Scientist: What surface of the target does this binder cover?

Colleague: A mostly helical surface of a bacterial tRNA nucleotidyltransferase, possibly a single domain of it, where hydrophobic patches lie among charged side chains. All structures and outcomes here come from computation, with no affinity measured.

Scientist: The target sequence is: MLNLKKKYLNNFKVVREKIKDVEERDKIRNFQPPISGKYIMDYFGIKPCKEIGLIKERIKEAILNGDINNDAIQAKELMMIIGEGLGLKKYEK

The starting design, a 90-residue minibinder with two helices, is: SEGERRRRKELLRQLLLRQRESTRRRLRYIRQTIRAAKGVIRQIREAGDESEEGQRMIRQLRKWLRRLHRHERKALRRLRDIRDELGMLN

This is the structural model for those sequences.
């Protein structure tokens, strides 16, 4: 009895730490990337569309994964890669 | 140029594949946590602990399971989104 209670008390503590970790990573995900939807629309000469959300979400995830810094210059470079990979082109006046 | 467009498309594909794998790892961790939480409930029941402490722990674990299942659904949605995005490149 006592050994069984000690075991599940320890496992309860482990679960508590694991869910804390899961939710802390989710909380970090709520930040805003350093590139606005307006900037993306202006750069590619497009109206609001699904591609805007895709670009922002992929940049956000890249920052979270450490592939780039939370930095406007690096985010713009990635925006160009993603947009051009989707078939979008820089808007030329 | 056409060569540059192919290169950009391939870079995007590789980014999507990396993000898919990152999301798969998160999903596995969430599922491991779900299994662990269910295991603790089972252990409390098998020990016959009917005390208020044991019952409070079960209620807390059930609250955590509801939250974990919500996180699991979010990760699954993200995997679907990445799958659809990869499909756009074909």
């Amino acid at each position: 009895m006592l050994n069984l209670k000690k075991k599940y008390l320890n496992n309860f503590k482990v679960v508590r730490e694991k869910i804390k970790d899961v939710e802390e990573r989710d909380k970090i995900r709520n930040f805003q990337p350093p590139i606005s939807g307006k900037y993306i629309m202006d750069y590619f000469g497009i109206k609001p569309c699904k591609e805007i959300g895709l670009i922002k979400e992929r940049i956000k995830e890249a920052i979270l994964n450490g592939d780039i810094n939370n930095d406007a210059i690096q985010a713009k470079e990635l925006m160009m890669i993603i947009g051009e990979g989707l078939g979008l082109k820089k808007y030329e006046k | 140029s056409e060569g540059e467009r192919r290169r950009r498309k391939e870079l995007l594909r590789q980014l999507l594949l990396r993000q898919r794998e990152s999301t798969r790892r998160r999903l596995r961790y969430i599922r491991q946590t779900i299994r662990a939480a269910k295991g603790v409930i089972r252990q409390i029941r098998e020990a016959g602990d009917e005390s208020e402490e044991g019952q409070r722990m079960i209620r807390q674990l059930r609250k955590w399971l509801r939250r974990l299942h919500r996180h699991e659904r979010k990760a699954l949605r993200r995997l679907r989104d990445i799958r659809d995005e990869l499909g756009m490149l074909n």

What does S22A in the binder's first helix do?

Colleague: It is predicted to be tolerated. Serine hydrogen-bonds to target N65, while alanine only grazes it, so that bond seems dispensable. The start remains the best design so far.

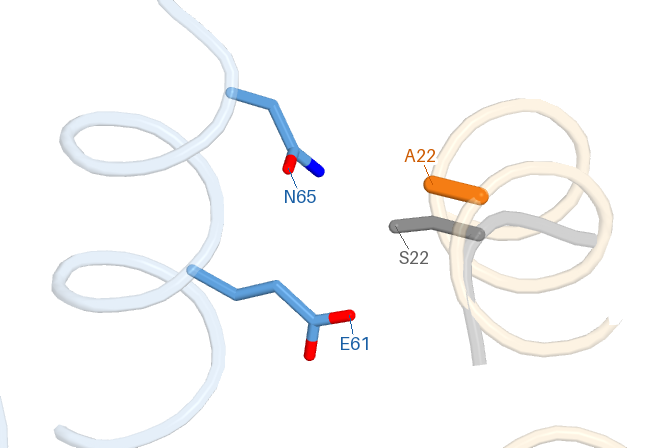
S22A beside target E61 and N65, with the old side chain gray, the new one orange and target residues blue. Dashes in these pictures mark polar contacts in a single prediction; the discussion ignores those that don't recur across predictions.

Scientist: And E85R, in the second helix?

Colleague: That variant underperforms in silico and is dropped. Glutamate rests against target L54 and forms a salt bridge with target R58. Arginine puts a positive charge beside R58, and repulsion probably hurts, even though binder D81 takes over the bridge.

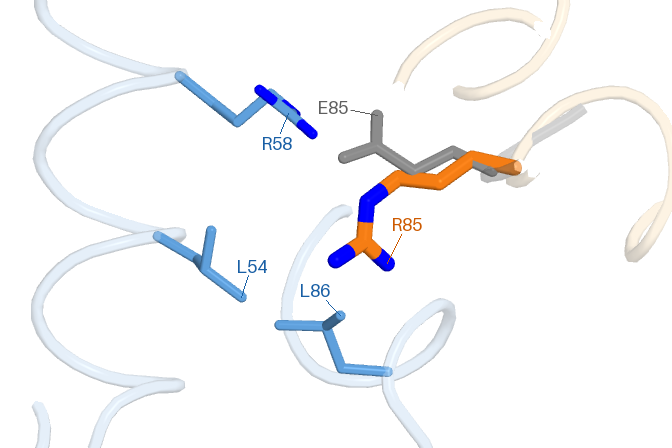
E85R near target L54, R58 and L86, with the old binder laid onto the new pose.

Scientist: What about L12F in the first helix?

Colleague: Predicted binding is about the same, so leucine stays. Leucine touches target I82, G85 and L86. The aromatic ring keeps I82 and G85, and its extra bulk brings no apparent benefit.

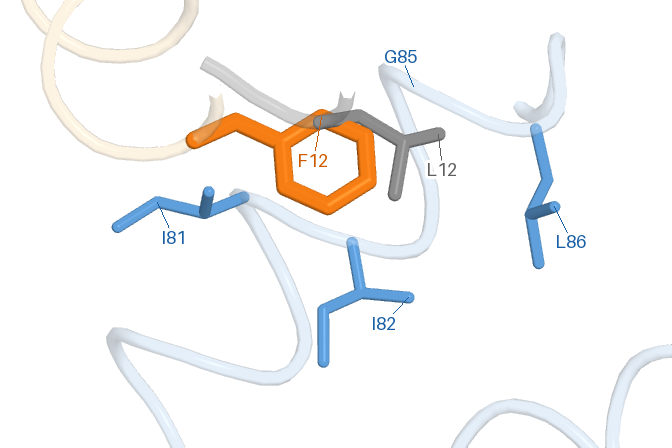
L12F beside target I81, I82, G85 and L86.

Scientist: Suppose L15W and W64M come together, one in each helix?

Colleague: The pair is predicted to be damaging and is discarded. Binder position 15 keeps target L78 and trades I82 for A62. Methionine at 64 keeps target F12, R16 and I19 but loses V15, and binder L68 loses target V22. Tryptophan's broad ring may cover that patch better, but either swap could be responsible.

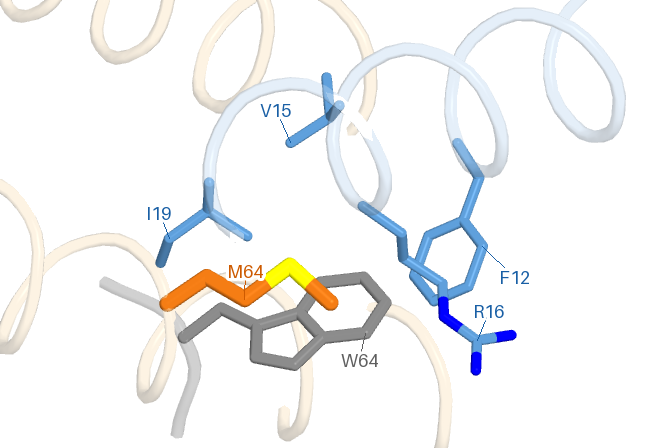
W64M beside target F12, V15, R16 and I19.

Scientist: How does L68F fare in the second helix?

Colleague: It is predicted to bind more weakly, so leucine stays. Both residues meet target I19 and V22, but contacts shift elsewhere: binder I30 loses target V22, binder R8 fits less closely against target E84, and binder L12 trades target G85 for I81. The larger ring may nudge the binder out of place.

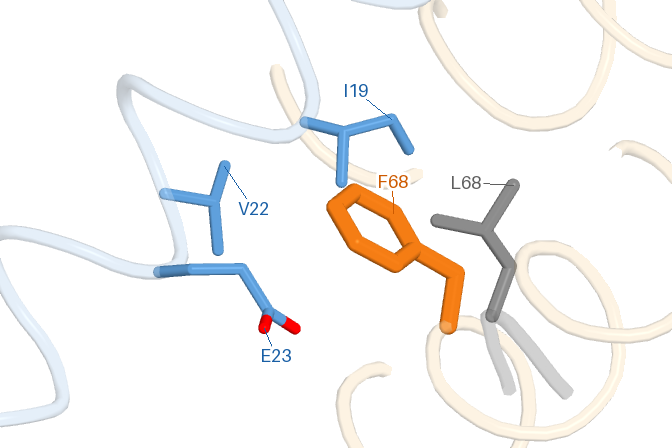
L68F beside target I19, V22 and E23.

Scientist: And Y29L, in the first helix?

Colleague: It underperforms the start in silico. Tyrosine lies against target K18 and V22 and hydrogen-bonds to D21, whereas leucine retains only V22. Binder K74 also loses its salt bridge to target D26. Tyrosine's reach and hydroxyl both seem useful here.

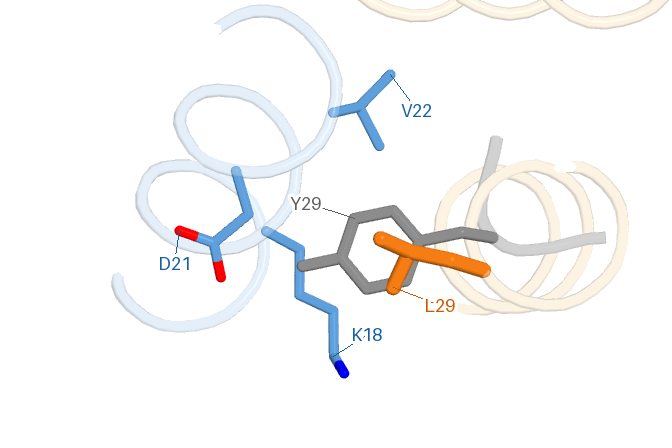
Y29L beside target K18, D21 and V22.

Scientist: What happens with S22T plus M57W?

Colleague: Together they are predicted to be tolerated, though neither is kept. Threonine touches target N65 without serine's hydrogen bond. In the second helix, tryptophan covers target Y8, L9 and F12 just as methionine does, which may explain the tie. Binder L12 moves from target I82 and G85 to I81.

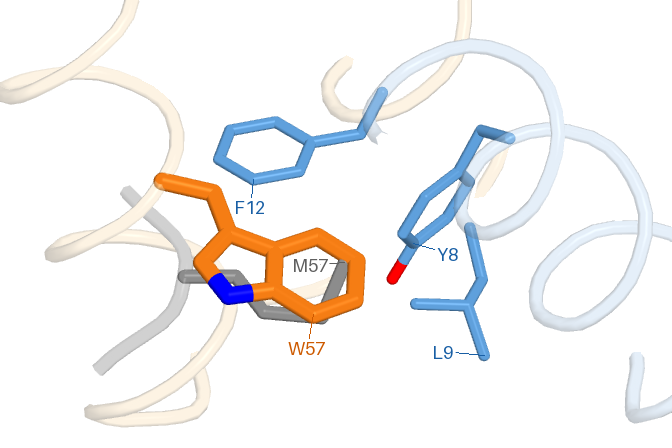
M57W beside target Y8, L9 and F12.

Scientist: What about L15V?

Colleague: It comes out level with the start in silico and is left behind. Leucine nestles against target L78 and I82, while the shorter valine merely brushes L78 and I81. Binder R78 also nears the like-charged target R25. A snug fit at binder position 15 appears optional.

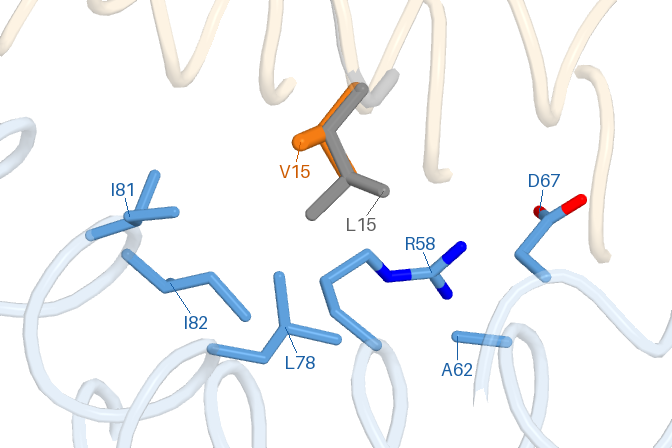
L15V among target R58, A62, D67, L78, I81 and I82.

Scientist: And R67V, in the second helix?

Colleague: Little changes in predicted binding, so arginine stays. Valine touches target E23 but gives up arginine's salt bridge to it and the contact with target I19. Binder H71 also loses its hydrogen bond to E23. Those polar links apparently add little.

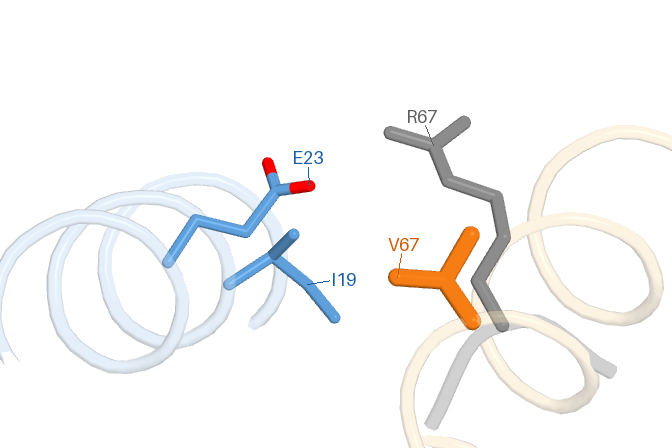
R67V beside target I19 and E23.

Scientist: What does R26K do in the first helix?

Colleague: It is predicted to be damaging and is dropped. Arginine hydrogen-bonds to the backbone of target V22, while lysine instead pairs with target D26. Binder L12 slips from target I82 and G85 to I81, and binder R8 loosens against target E84. The backbone bond may position the helix in a way that charge alone cannot.

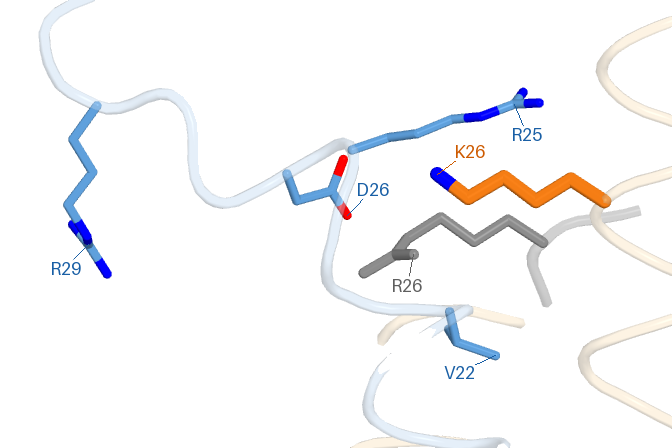
R26K near target V22, R25, D26 and R29.

Scientist: How about Q60D with E85K, both in the second helix?

Colleague: This variant is predicted to bind more weakly than the start. Aspartate keeps glutamine's contact with target F12, and binder L61 gains target V15. Lysine touches target L54 and L86 but cannot form the bridge to R58. As with E85R, positive charge is a plausible cause, although Q60D may contribute.

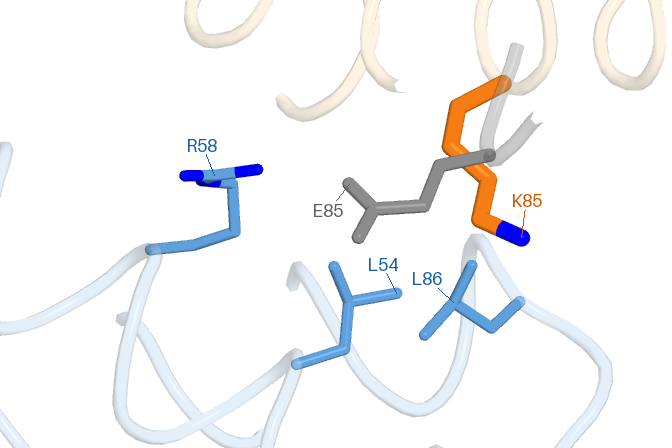
E85K beside target L54, R58 and L86.

Scientist: And L61S, in the same helix?

Colleague: It outperforms the start in silico and becomes the best design so far. Leucine leans on target F12, which serine hardly reaches, while the distant binder M88 gains target L54. The binder may settle differently, but the contacts don't really explain the gain.

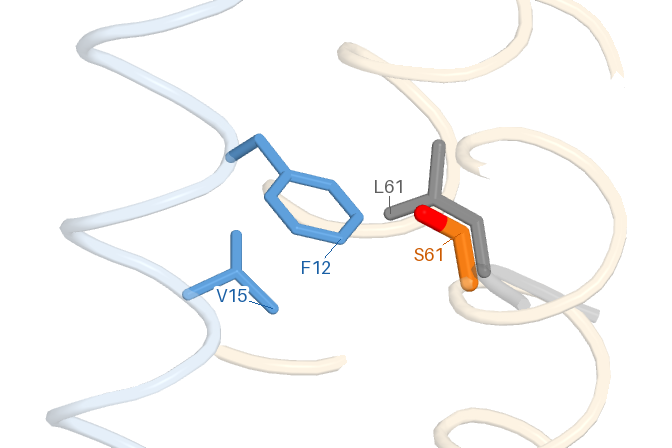
L61S beside target F12 and V15.

Scientist: With L61S in place, what does R42Q do?

Colleague: It is predicted to be neutral and isn't kept. Neither residue at this first-helix position makes lasting contact with the target, which fits that result.

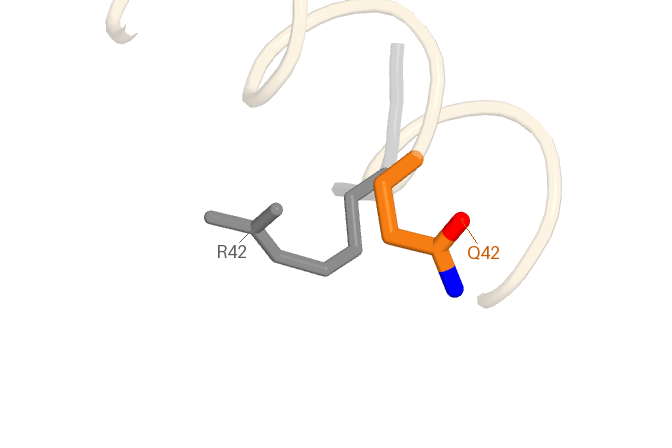
R42Q, with no target residue close enough to be drawn.

Scientist: And M57L?

Colleague: That swap is predicted to be tolerated, with no gain, so methionine stays. Leucine holds target Y8 and F12 but loses L9, suggesting that covering the aromatic residues is enough.

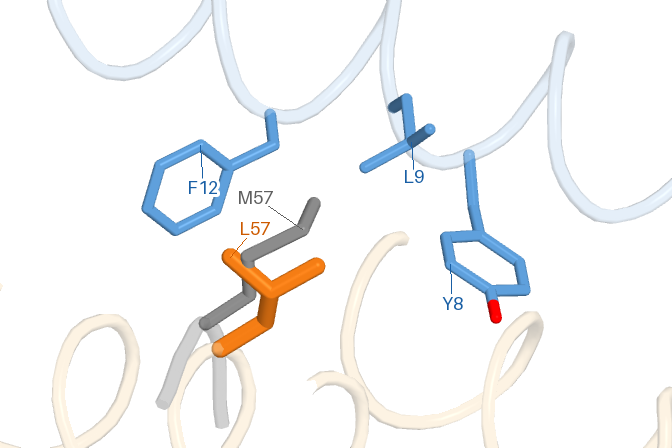
M57L beside target Y8, L9 and F12.

Scientist: What about A36L in the first helix together with E85M?

Colleague: The pair is predicted to be advantageous, and both join L61S in the best design so far. Alanine at 36 only skims target V15, whereas leucine reaches target K18. Methionine at 85 gives up target L54 and the salt bridge to lie along target R58 and L86. Lysine and arginine have long hydrocarbon stems, which may suit these hydrophobic partners, though neither swap can be credited alone.

Elsewhere, binder L15 gains target D67 and L78, and binder A37 gains target V15. Binder R8, L11 and L12 lose close contact with target E84, I81 and G85, respectively.

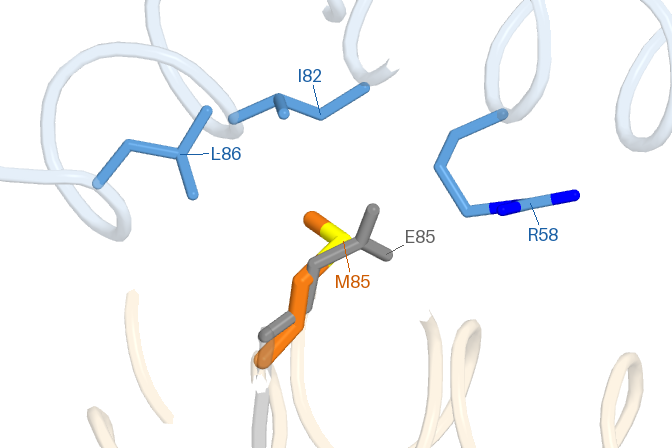
E85M near target R58, I82 and L86, with the old binder laid onto the new pose.

Scientist: And R8Y in the first helix, combined with M57L?

Colleague: In silico, this underperforms the best design so far, and neither swap is kept. Tyrosine touches target I81 and E84 but lacks arginine's salt bridge to E84, and leucine again loses target L9. Binder K9 and L12 gain target G85 and binder L11 gains target I81, while binder L15 loses target D67. Since M57L alone is tolerated, R8Y is the likelier cause, though that comparison rests on an earlier design.

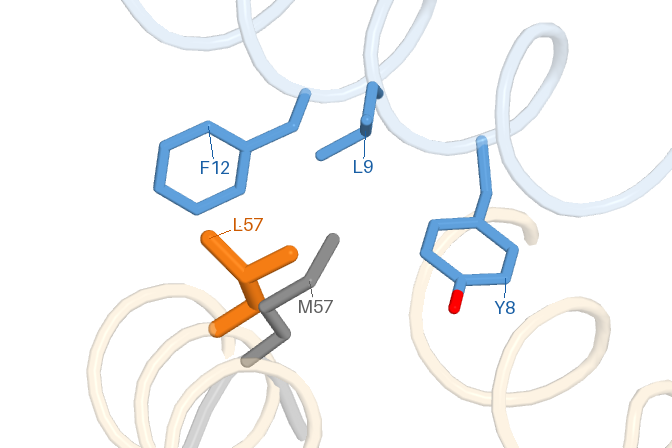
M57L, here paired with R8Y, beside target Y8, L9 and F12.

Scientist: Which design is best overall?

Colleague: The one carrying A36L, L61S and E85M. It far outperforms the start in silico, and its interface is predicted with confidence. Its sequence is: SEGERRRRKELLRQLLLRQRESTRRRLRYIRQTIRLAKGVIRQIREAGDESEEGQRMIRQSRKWLRRLHRHERKALRRLRDIRDMLGMLN

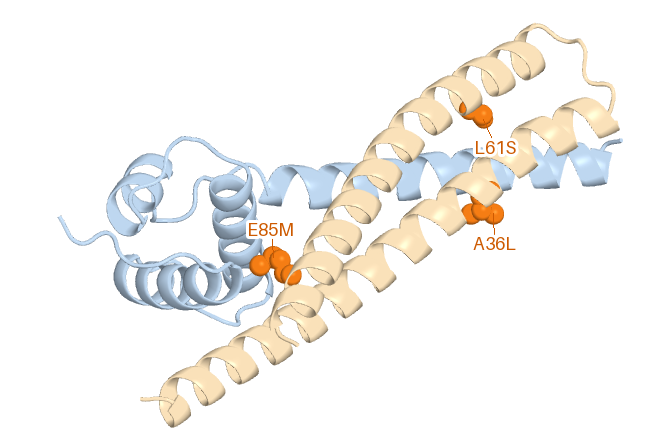
The whole final complex, with the target pale blue, the binder pale orange and side chains that differ from the start as orange spheres.

Scientist: So what does this target want from a binder?

Colleague: The predictions favor hydrophobic cover along target Y8, F12, V15 and I19, supplied by binder V40, I44, M57, W64 and L68. They also favor particular polar partners: binder Y29 for target D21, binder R26 for the backbone of target V22, and probably binder R8 for target E84. Small serine is preferred over leucine at binder position 61. Leucine at 36 and methionine at 85 are favored as a pair, lying against target K18 and R58, so a salt bridge to R58 appears unnecessary.

Binder positions 12, 15, 22, 42, 57 and 67 allow some variation. The predictions argue against positive charge at 85, phenylalanine at 68, leucine at 29, lysine at 26, and L15W combined with W64M.